Mutations at the interface between a nanobody and a DUF3139 protein

A tyrosine, with its broad ring and hydrogen-bonding hydroxyl, stands out on one strand of the site examined here, in a DUF3139 domain-containing protein from Bacillaceae. All structures and binding outcomes below were predicted by computation, and none was measured in an assay.

Target sequence: MKKKVVKILLVMSVGMNAYWLVKHYAFDRMYDPDEKEQIILNEMIQRTIESKDYQEIAKTKDIKAIESSMDKNKGGRYPYYFNVSVRTTEGTYLFGCSDEQCTDIEKYGETYSIYQDEKPRLPLE

Starting nanobody: DVQLQASGGGSVQAGGSLRLSCVASQNIFSDSRVGWYRQVPGSQRERVALIHGNNPYYAGSVEGRFTISRDNAKNSIYLQMNNLKPEDSAVYYCRAPSRGSYWGQGTQVTVSS

Predicted starting complex, target first:
């Protein structure tokens, strides 16, 4: 009786460890920056804020958030998969490396939202 | 060396259409930020349309009129330009990130009123 339970718990533990490893290498590595990648993203935020394009946006629009992100799956190859998003009330501006050495940060796109931010409310639906 | 060849420019009356093509000598358009810029003499080059990952991004002045596409099998990107306006007149350049700020040769688009 207790030996069967111990064997079941061991199998479940091995399965959970294998799941964790697959998750780590397949998903976290693609989207969750490590320490060095976070340093790159932080420098990119600083350079974005210092850029002419950002300063022109900031003159006419309210900046709601500046966010960095990484998407190795859909974001292209190094270093183009690093991104800085500048979110305003009228839309989000996308900044990224201009070349393989990231000598400059360029505004490469915009996404527009017609939806206002809504706070989550209880009860949840 | 990677070579970029932009083509398809020309003269057209306002309201007309043109389709630009850019062919690379190697597979440099997949999985990178690639697309089209334009420049009027005396002005800085401006972004027209880019593909980043699988998503297109357009300048506000061309949204809804221009469509960018990519054909990785032909190492090519395209820009379909509809409802052209005189302010769209410029030299159009395709860009790929393989050599930093390399722009290749441009193609002239002239839209008369």
């Amino acid at each position: 009786m207790k030996k069967k339970v111990v064997k079941i718990l061991l199998v479940m533990s091995v399965g959970m460890n294998a799941y964790w490893l697959v998750k780590h290498y397949a998903f976290d590595r693609m989207y969750d920056p490590d320490e060095k990648e976070q340093i790159i993203l932080n420098e990119m935020i600083q350079r974005t804020i210092e850029s002419k394009d950002y300063q022109e946006i900031a003159k006419t629009k309210d900046i709601k958030a500046i966010e960095s992100s990484m998407d190795k799956n859909k974001g292209g190859r190094y270093p183009y998969y690093f991104n800085v998003s500048v979110r305003t009330t009228e839309g989000t501006y996308l900044f990224g490396c201009s070349d393989e050495q990231c000598t400059d940060i360029e505004k490469y796109g915009e996404t527009y939202s017609i939806y206002q931010d809504e706070k989550p409310r209880l009860p949840l639906e | 060396d990677v070579q970029l060849q932009a083509s398809g420019g020309g003269s057209v009356q306002a309201g007309g259409s043109l389709r630009l093509s850019c062919v690379a000598s190697q597979n440099i358009f997949s999985d990178s930020r690639v697309g089209w810029y334009r420049q009027v003499p005396g002005s800085q080059r401006e972004r027209v349309a880019l593909i980043h990952g699988n998503n297109p991004y357009y300048a506000g002045s061309v949204e809804g009129r221009f469509t960018i596409s990519r054909d990785n099998a032909k190492n090519s990107i395209y820009l379909q330009m509809n409802n052209l306006k005189p302010e769209d007149s410029a030299v159009y350049y395709c860009r790929a990130p393989s050599r930093g700020s390399y722009w290749g040769q441009g193609t002239q688009v002239t839209v008369s009123s």

Numbering runs sequentially along each chain, not by an antibody scheme. Every mutation was made in the nanobody, on the incumbent, meaning the best design so far. The first incumbent had no reliably predicted placement on the target.

1. Serine 32 to alanine, tyrosine 57 to histidine and serine 98 to asparagine, one in each CDR loop, came out behind in the prediction. Neither mutant nor incumbent docked convincingly, so no contact explained the difference.

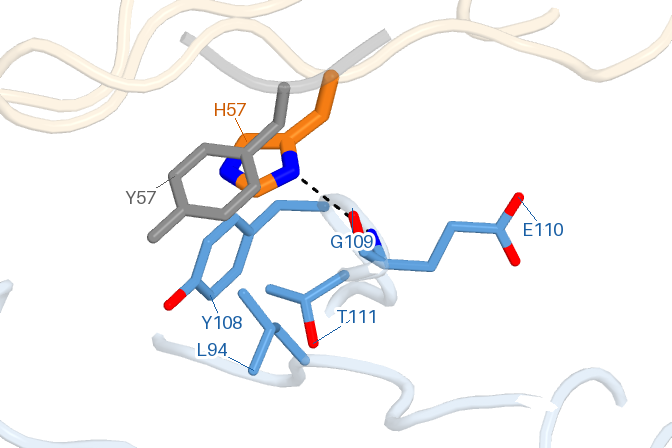
Tyrosine 57 to histidine near target Leu94 and Glu110, with the old side chain gray, the new one orange and target residues blue. Only one of the repeated predictions is pictured each time, with dashes for its possible hydrogen bonds; the discussion ignores those that don't recur across predictions.

2. With serine 30 to proline and aspartate 31 to asparagine in CDR1, and arginine 95 to leucine in CDR3, predicted binding was weaker. Two charges were removed, but the placement stayed uncertain and the cause unknown.

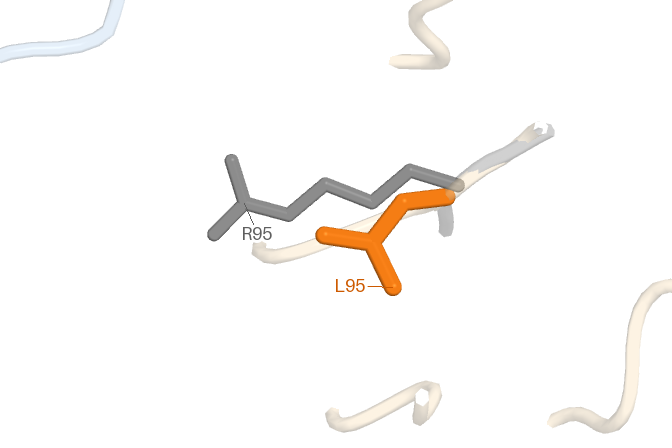
Arginine 95 to leucine, with the old binder superposed on the new pose and no target residue nearby.

3. Asparagine 54 to tryptophan in CDR2, with arginine 95 to histidine and proline 97 to leucine in CDR3, left predicted affinity essentially unchanged. The added hydrophobic surface brought no dependable docking.

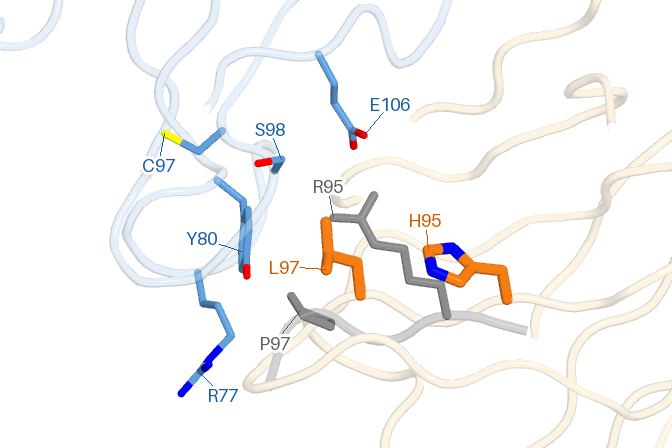
Proline 97 to leucine and arginine 95 to histidine, with target Tyr80, Ser98 and Glu106.

4. Tyrosine 58 to leucine, in CDR2, came out about level in the prediction. The leucine found no consistent partner on the target, and the starting design remained the incumbent.

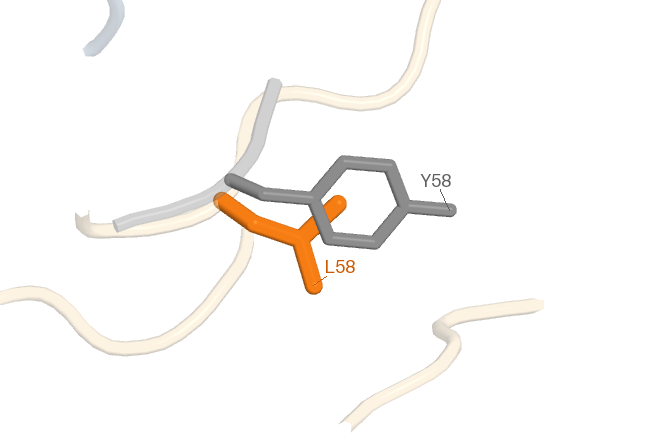
Tyrosine 58 to leucine, with no target residue close enough to draw.

5. Three CDR2 mutations, histidine 52 to asparagine, asparagine 54 to glycine and asparagine 55 to aspartate, improved the modelled interface. A defined pose emerged, with Asn52 resting against target Tyr108, while Gly54 and Asp55 made no lasting contact. Those two could still have shaped the loop, so none could be credited alone. All three were carried forward.

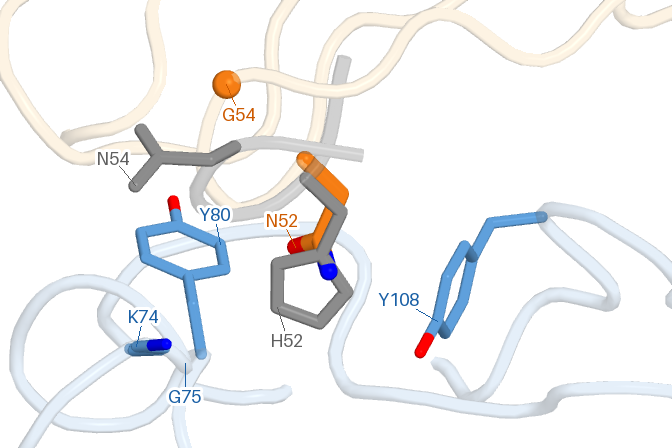
Histidine 52 to asparagine and asparagine 54 to glycine, with target Lys74, Gly75 and Tyr108.

6. Proline 97 to arginine weakened predicted binding sharply. This CDR3 proline had lain against target Tyr80, and its backbone had hydrogen-bonded to that residue and to the backbone of target Glu100. With arginine the pose became unreliable, perhaps because a long, charged side chain replaced nonpolar packing on the ring.

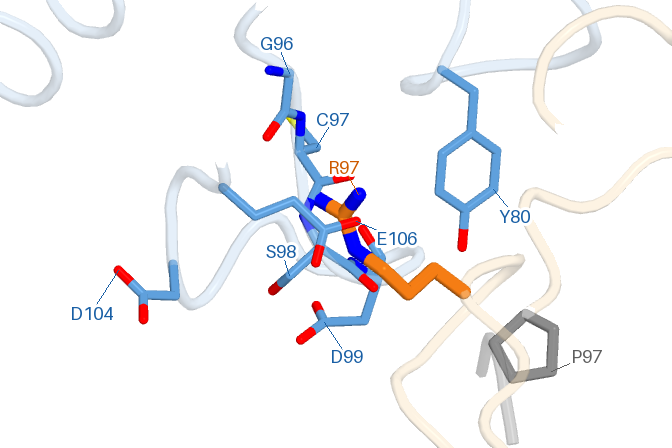
Proline 97 to arginine, superposed on the earlier pose, with target Tyr80, Ser98 and Asp99.

7. Proline 97 to alanine also came out behind in the prediction, though less severely. The defined pose was lost again, suggesting that a methyl group offered target Tyr80 too little surface or left the loop too flexible.

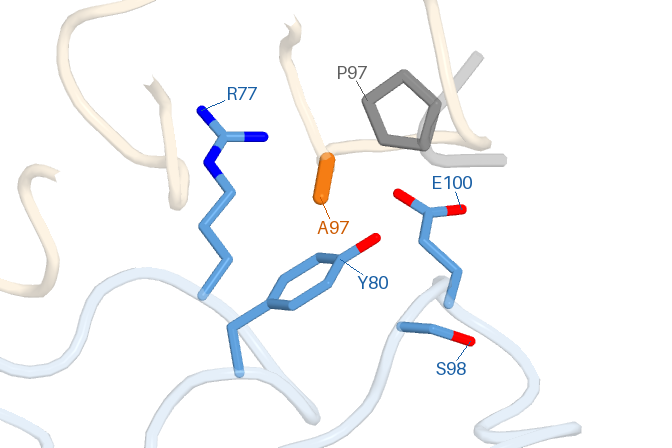
Proline 97 to alanine, with target Arg77, Tyr80 and Glu100.

8. Predicted affinity increased when serine 32 to glycine, asparagine 52 to tyrosine and proline 97 to methionine were combined. Ser32 had touched target Tyr80, whereas Gly32 formed a backbone-to-backbone hydrogen bond with target Lys74. Tyr52 retained the contact with target Tyr108, reached Gly75 and hydrogen-bonded to Asn83, as suits a ring with a polar tip. Met97 lost the proline's hydrogen bonds but packed against target Tyr80 and Ser98.

The pose also shifted: the backbone of nanobody Ser98 took over from residues 30 and 31 in bonding to target Arg77. The gain could not be apportioned, and the triple mutant became the incumbent.

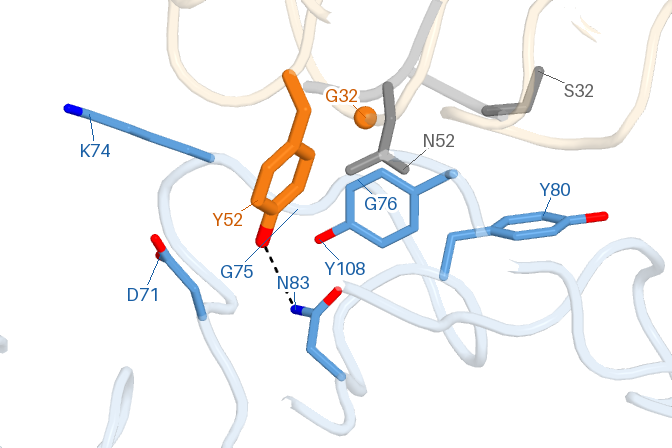
Asparagine 52 to tyrosine and serine 32 to glycine, with target Lys74, Gly75, Asn83 and Tyr108.

9. The combination of aspartate 31 to tyrosine, leucine 50 to serine and arginine 99 to tyrosine made the modelled interface deteriorate badly. In CDR1, Tyr31 still touched target Lys74 but no longer Gly76. In CDR2, Ser50 exchanged the leucine's packing on target Tyr108 for a hydrogen bond to its backbone. In CDR3, Tyr99 stayed against target Arg77 and added a bond through its own backbone. The new hydrogen bonds may not have repaid the lost packing, though no single mutation could be blamed.

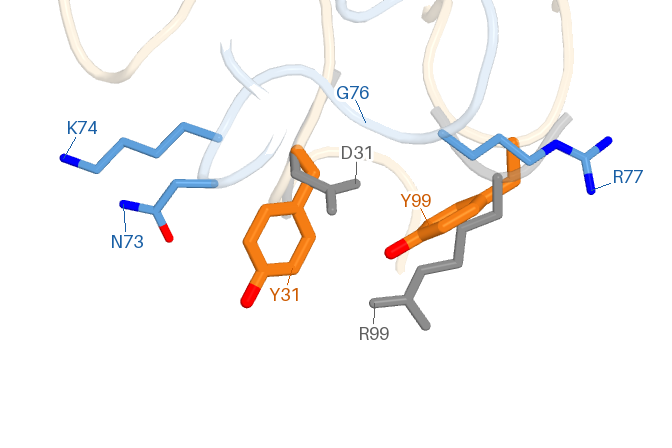
Aspartate 31 to tyrosine and arginine 99 to tyrosine, with target Lys74, Gly76 and Arg77.

10. Glycine 32 to asparagine caused a large decrease in predicted affinity. The glycine had bonded to the backbone of target Lys74, and the mutant had no trustworthy placement. Serine had fitted here in an earlier pose, but this close backbone approach probably left little room for a side chain.

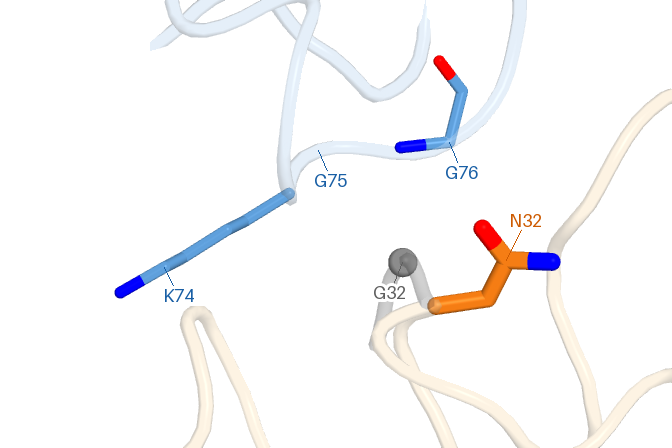
Glycine 32 to asparagine, superposed on the earlier pose, with target Lys74, Gly75 and Gly76.

11. Glycine 100 to glutamate, in CDR3, came out far behind in the prediction. The glycine had only grazed target Tyr80 and Glu100. The glutamate held no steady contact, and nanobody Asp31 lost its packing on target Gly76. Crowding, or repulsion from the target's own glutamate, may have been responsible.

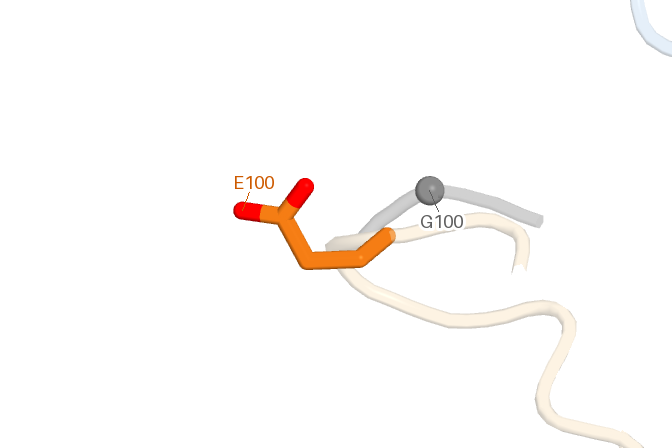
Glycine 100 to glutamate, with the old binder superposed on the new pose and no target residue nearby.

12. After tyrosine 52 to aspartate, predicted binding was much weaker. The tyrosine had bridged target Gly75, Tyr108 and Asn83, and the mutant no longer docked reliably. Since the similarly sized asparagine had supported an earlier pose, the negative charge probably added to the cost of losing the ring.

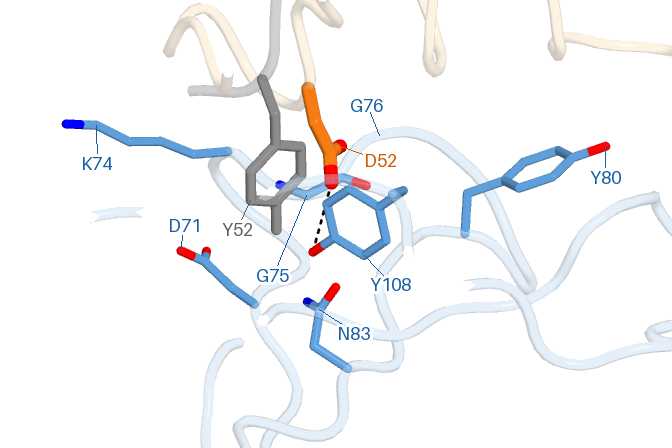
Tyrosine 52 to aspartate, with target Asp71, Gly75, Asn83 and Tyr108.

13. The modelled interface deteriorated markedly with arginine 95 to threonine. The arginine had formed a salt bridge with target Glu106 and a hydrogen bond to the backbone of target Ser98. Threonine made neither, presumably lacking both the charge and the reach.

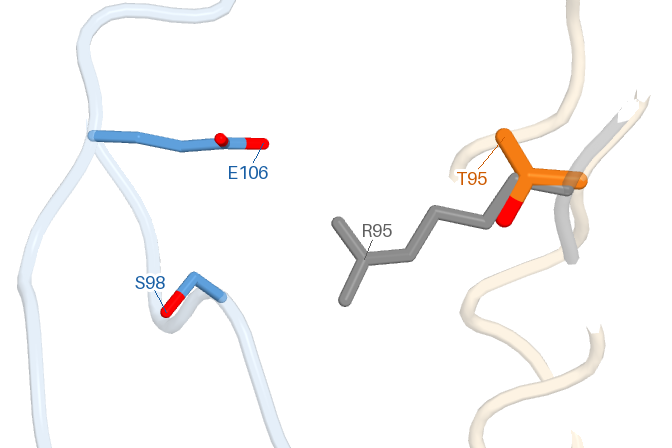
Arginine 95 to threonine, with target Ser98 and Glu106.

14. Aspartate 31 to valine strengthened predicted binding. The aspartate had touched target Lys74 and Gly76, and the valine kept only Gly76, where a compact nonpolar group may sit more comfortably. The gain may also have been indirect: nanobody Arg33 replaced Arg95 in the salt bridge to target Glu106, and nanobody Ser101 settled against target Glu100. This mutant became the incumbent.

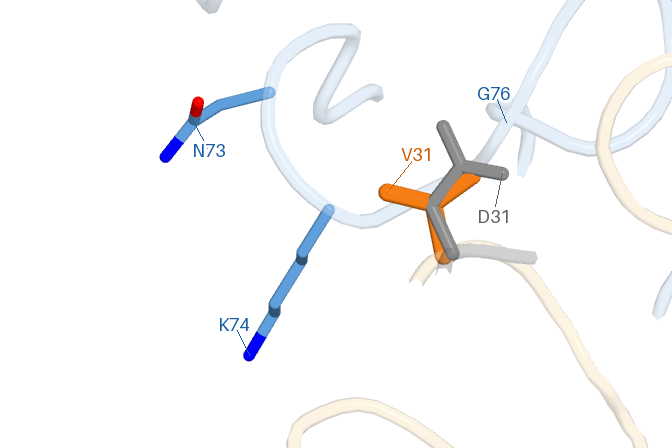
Aspartate 31 to valine, with target Asn73, Lys74 and Gly76.

15. Predicted affinity fell steeply with tyrosine 52 to glutamate, serine 98 to histidine and glycine 100 to serine. No dependable pose remained to support the contacts of Tyr52 or the backbone bond from nanobody Ser98 to target Arg77. The result echoed the aspartate at position 52, although the other two mutations could have contributed.

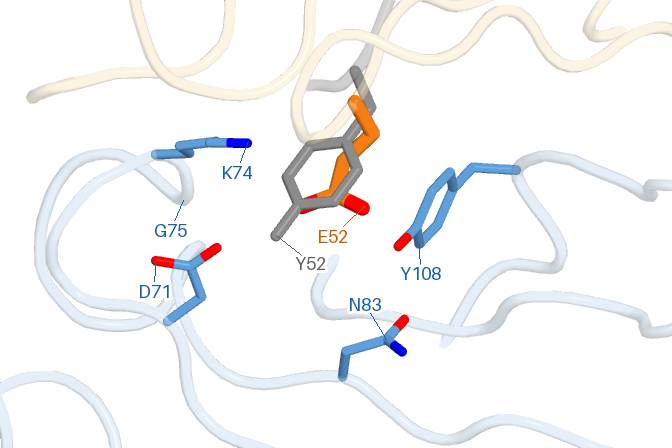
Tyrosine 52 to glutamate, with target Lys74, Gly75, Asn83 and Tyr108.

16. Aspartate 55 to asparagine, a return to the starting residue, left the modelled interface about as good as before. Neither side chain engaged the target steadily, so this charge appeared to matter little. The incumbent stood.

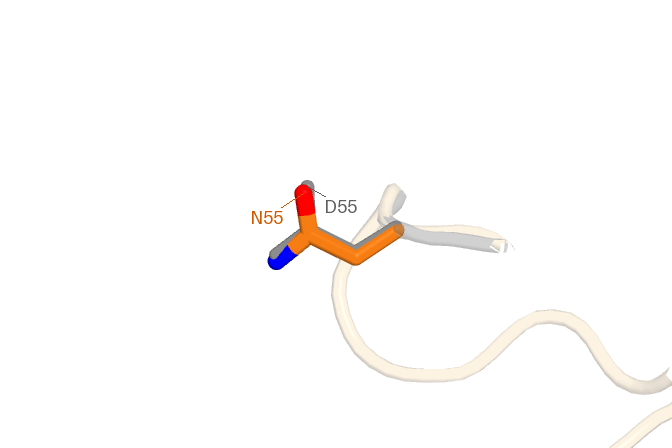
Aspartate 55 to asparagine, with no target residue close enough to draw.

17. Glycine 100 to serine, now on its own, came out behind in the prediction. The glycine had merely brushed the target, whereas serine hydrogen-bonded to target Glu100. However, nanobody Met97 lost its contact with target Ser98, nanobody Arg99 lost its backbone bond to target Arg77, and the salt bridge to target Glu106 passed back from Arg33 to Arg95. Even a small side chain seemed to disturb the loop more than one new bond could offset.

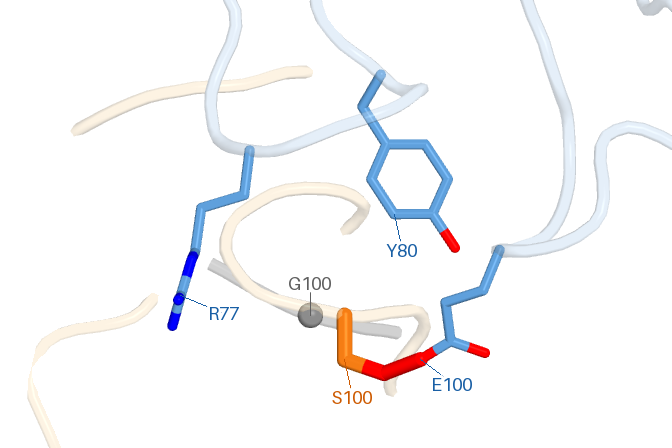
Glycine 100 to serine, with target Arg77, Tyr80 and Glu100.

The best design overall was mutant 14, which differed from the start by Val31, Gly32, Tyr52, Gly54, Asp55 and Met97. It came out far ahead of the starting nanobody in the prediction, and its interface was modelled with confidence.

Final nanobody: DVQLQASGGGSVQAGGSLRLSCVASQNIFSVGRVGWYRQVPGSQRERVALIYGGDPYYAGSVEGRFTISRDNAKNSIYLQMNNLKPEDSAVYYCRAMSRGSYWGQGTQVTVSS

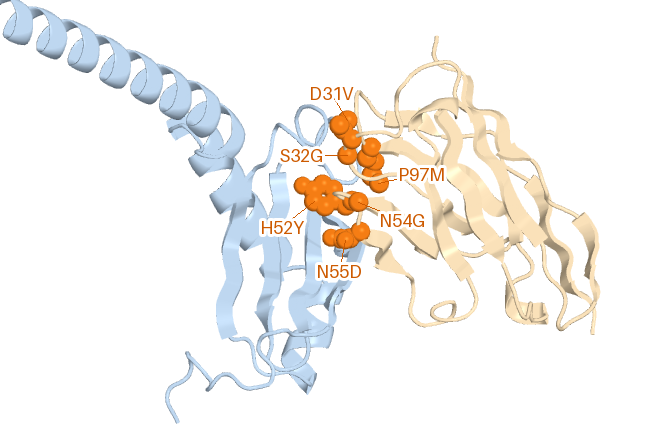
The final complex, with the target pale blue, the nanobody pale orange and side chains that differ from the start as orange spheres.

The predictions favored a binder that surrounded target Tyr108 with aromatic and aliphatic surface, supplied by nanobody Tyr52 and Leu50 alongside Arg33 and framework Arg47. Tyrosine at 52 also reached target Asn83, while nanobody Tyr57 covered target Leu94 and residues 109 to 111. Against the target loop from Lys74 to Arg77, the models preferred compact valine at 31, glycine at 32 and backbone hydrogen bonds from positions 32, 98 and 99. Target Tyr80 was matched by a nonpolar residue at 97, proline or methionine depending on the pose. Target Glu106 paired with nanobody Arg33 and framework Tyr37, and the long Arg95 reached the backbone of target Ser98.

The predictions disfavored an acid at nanobody position 52, asparagine at 32, a short side chain at 95, arginine or alanine in place of proline at 97, and either tested replacement for glycine at 100. They did not reward new hydrogen bonds that came at the expense of existing contacts.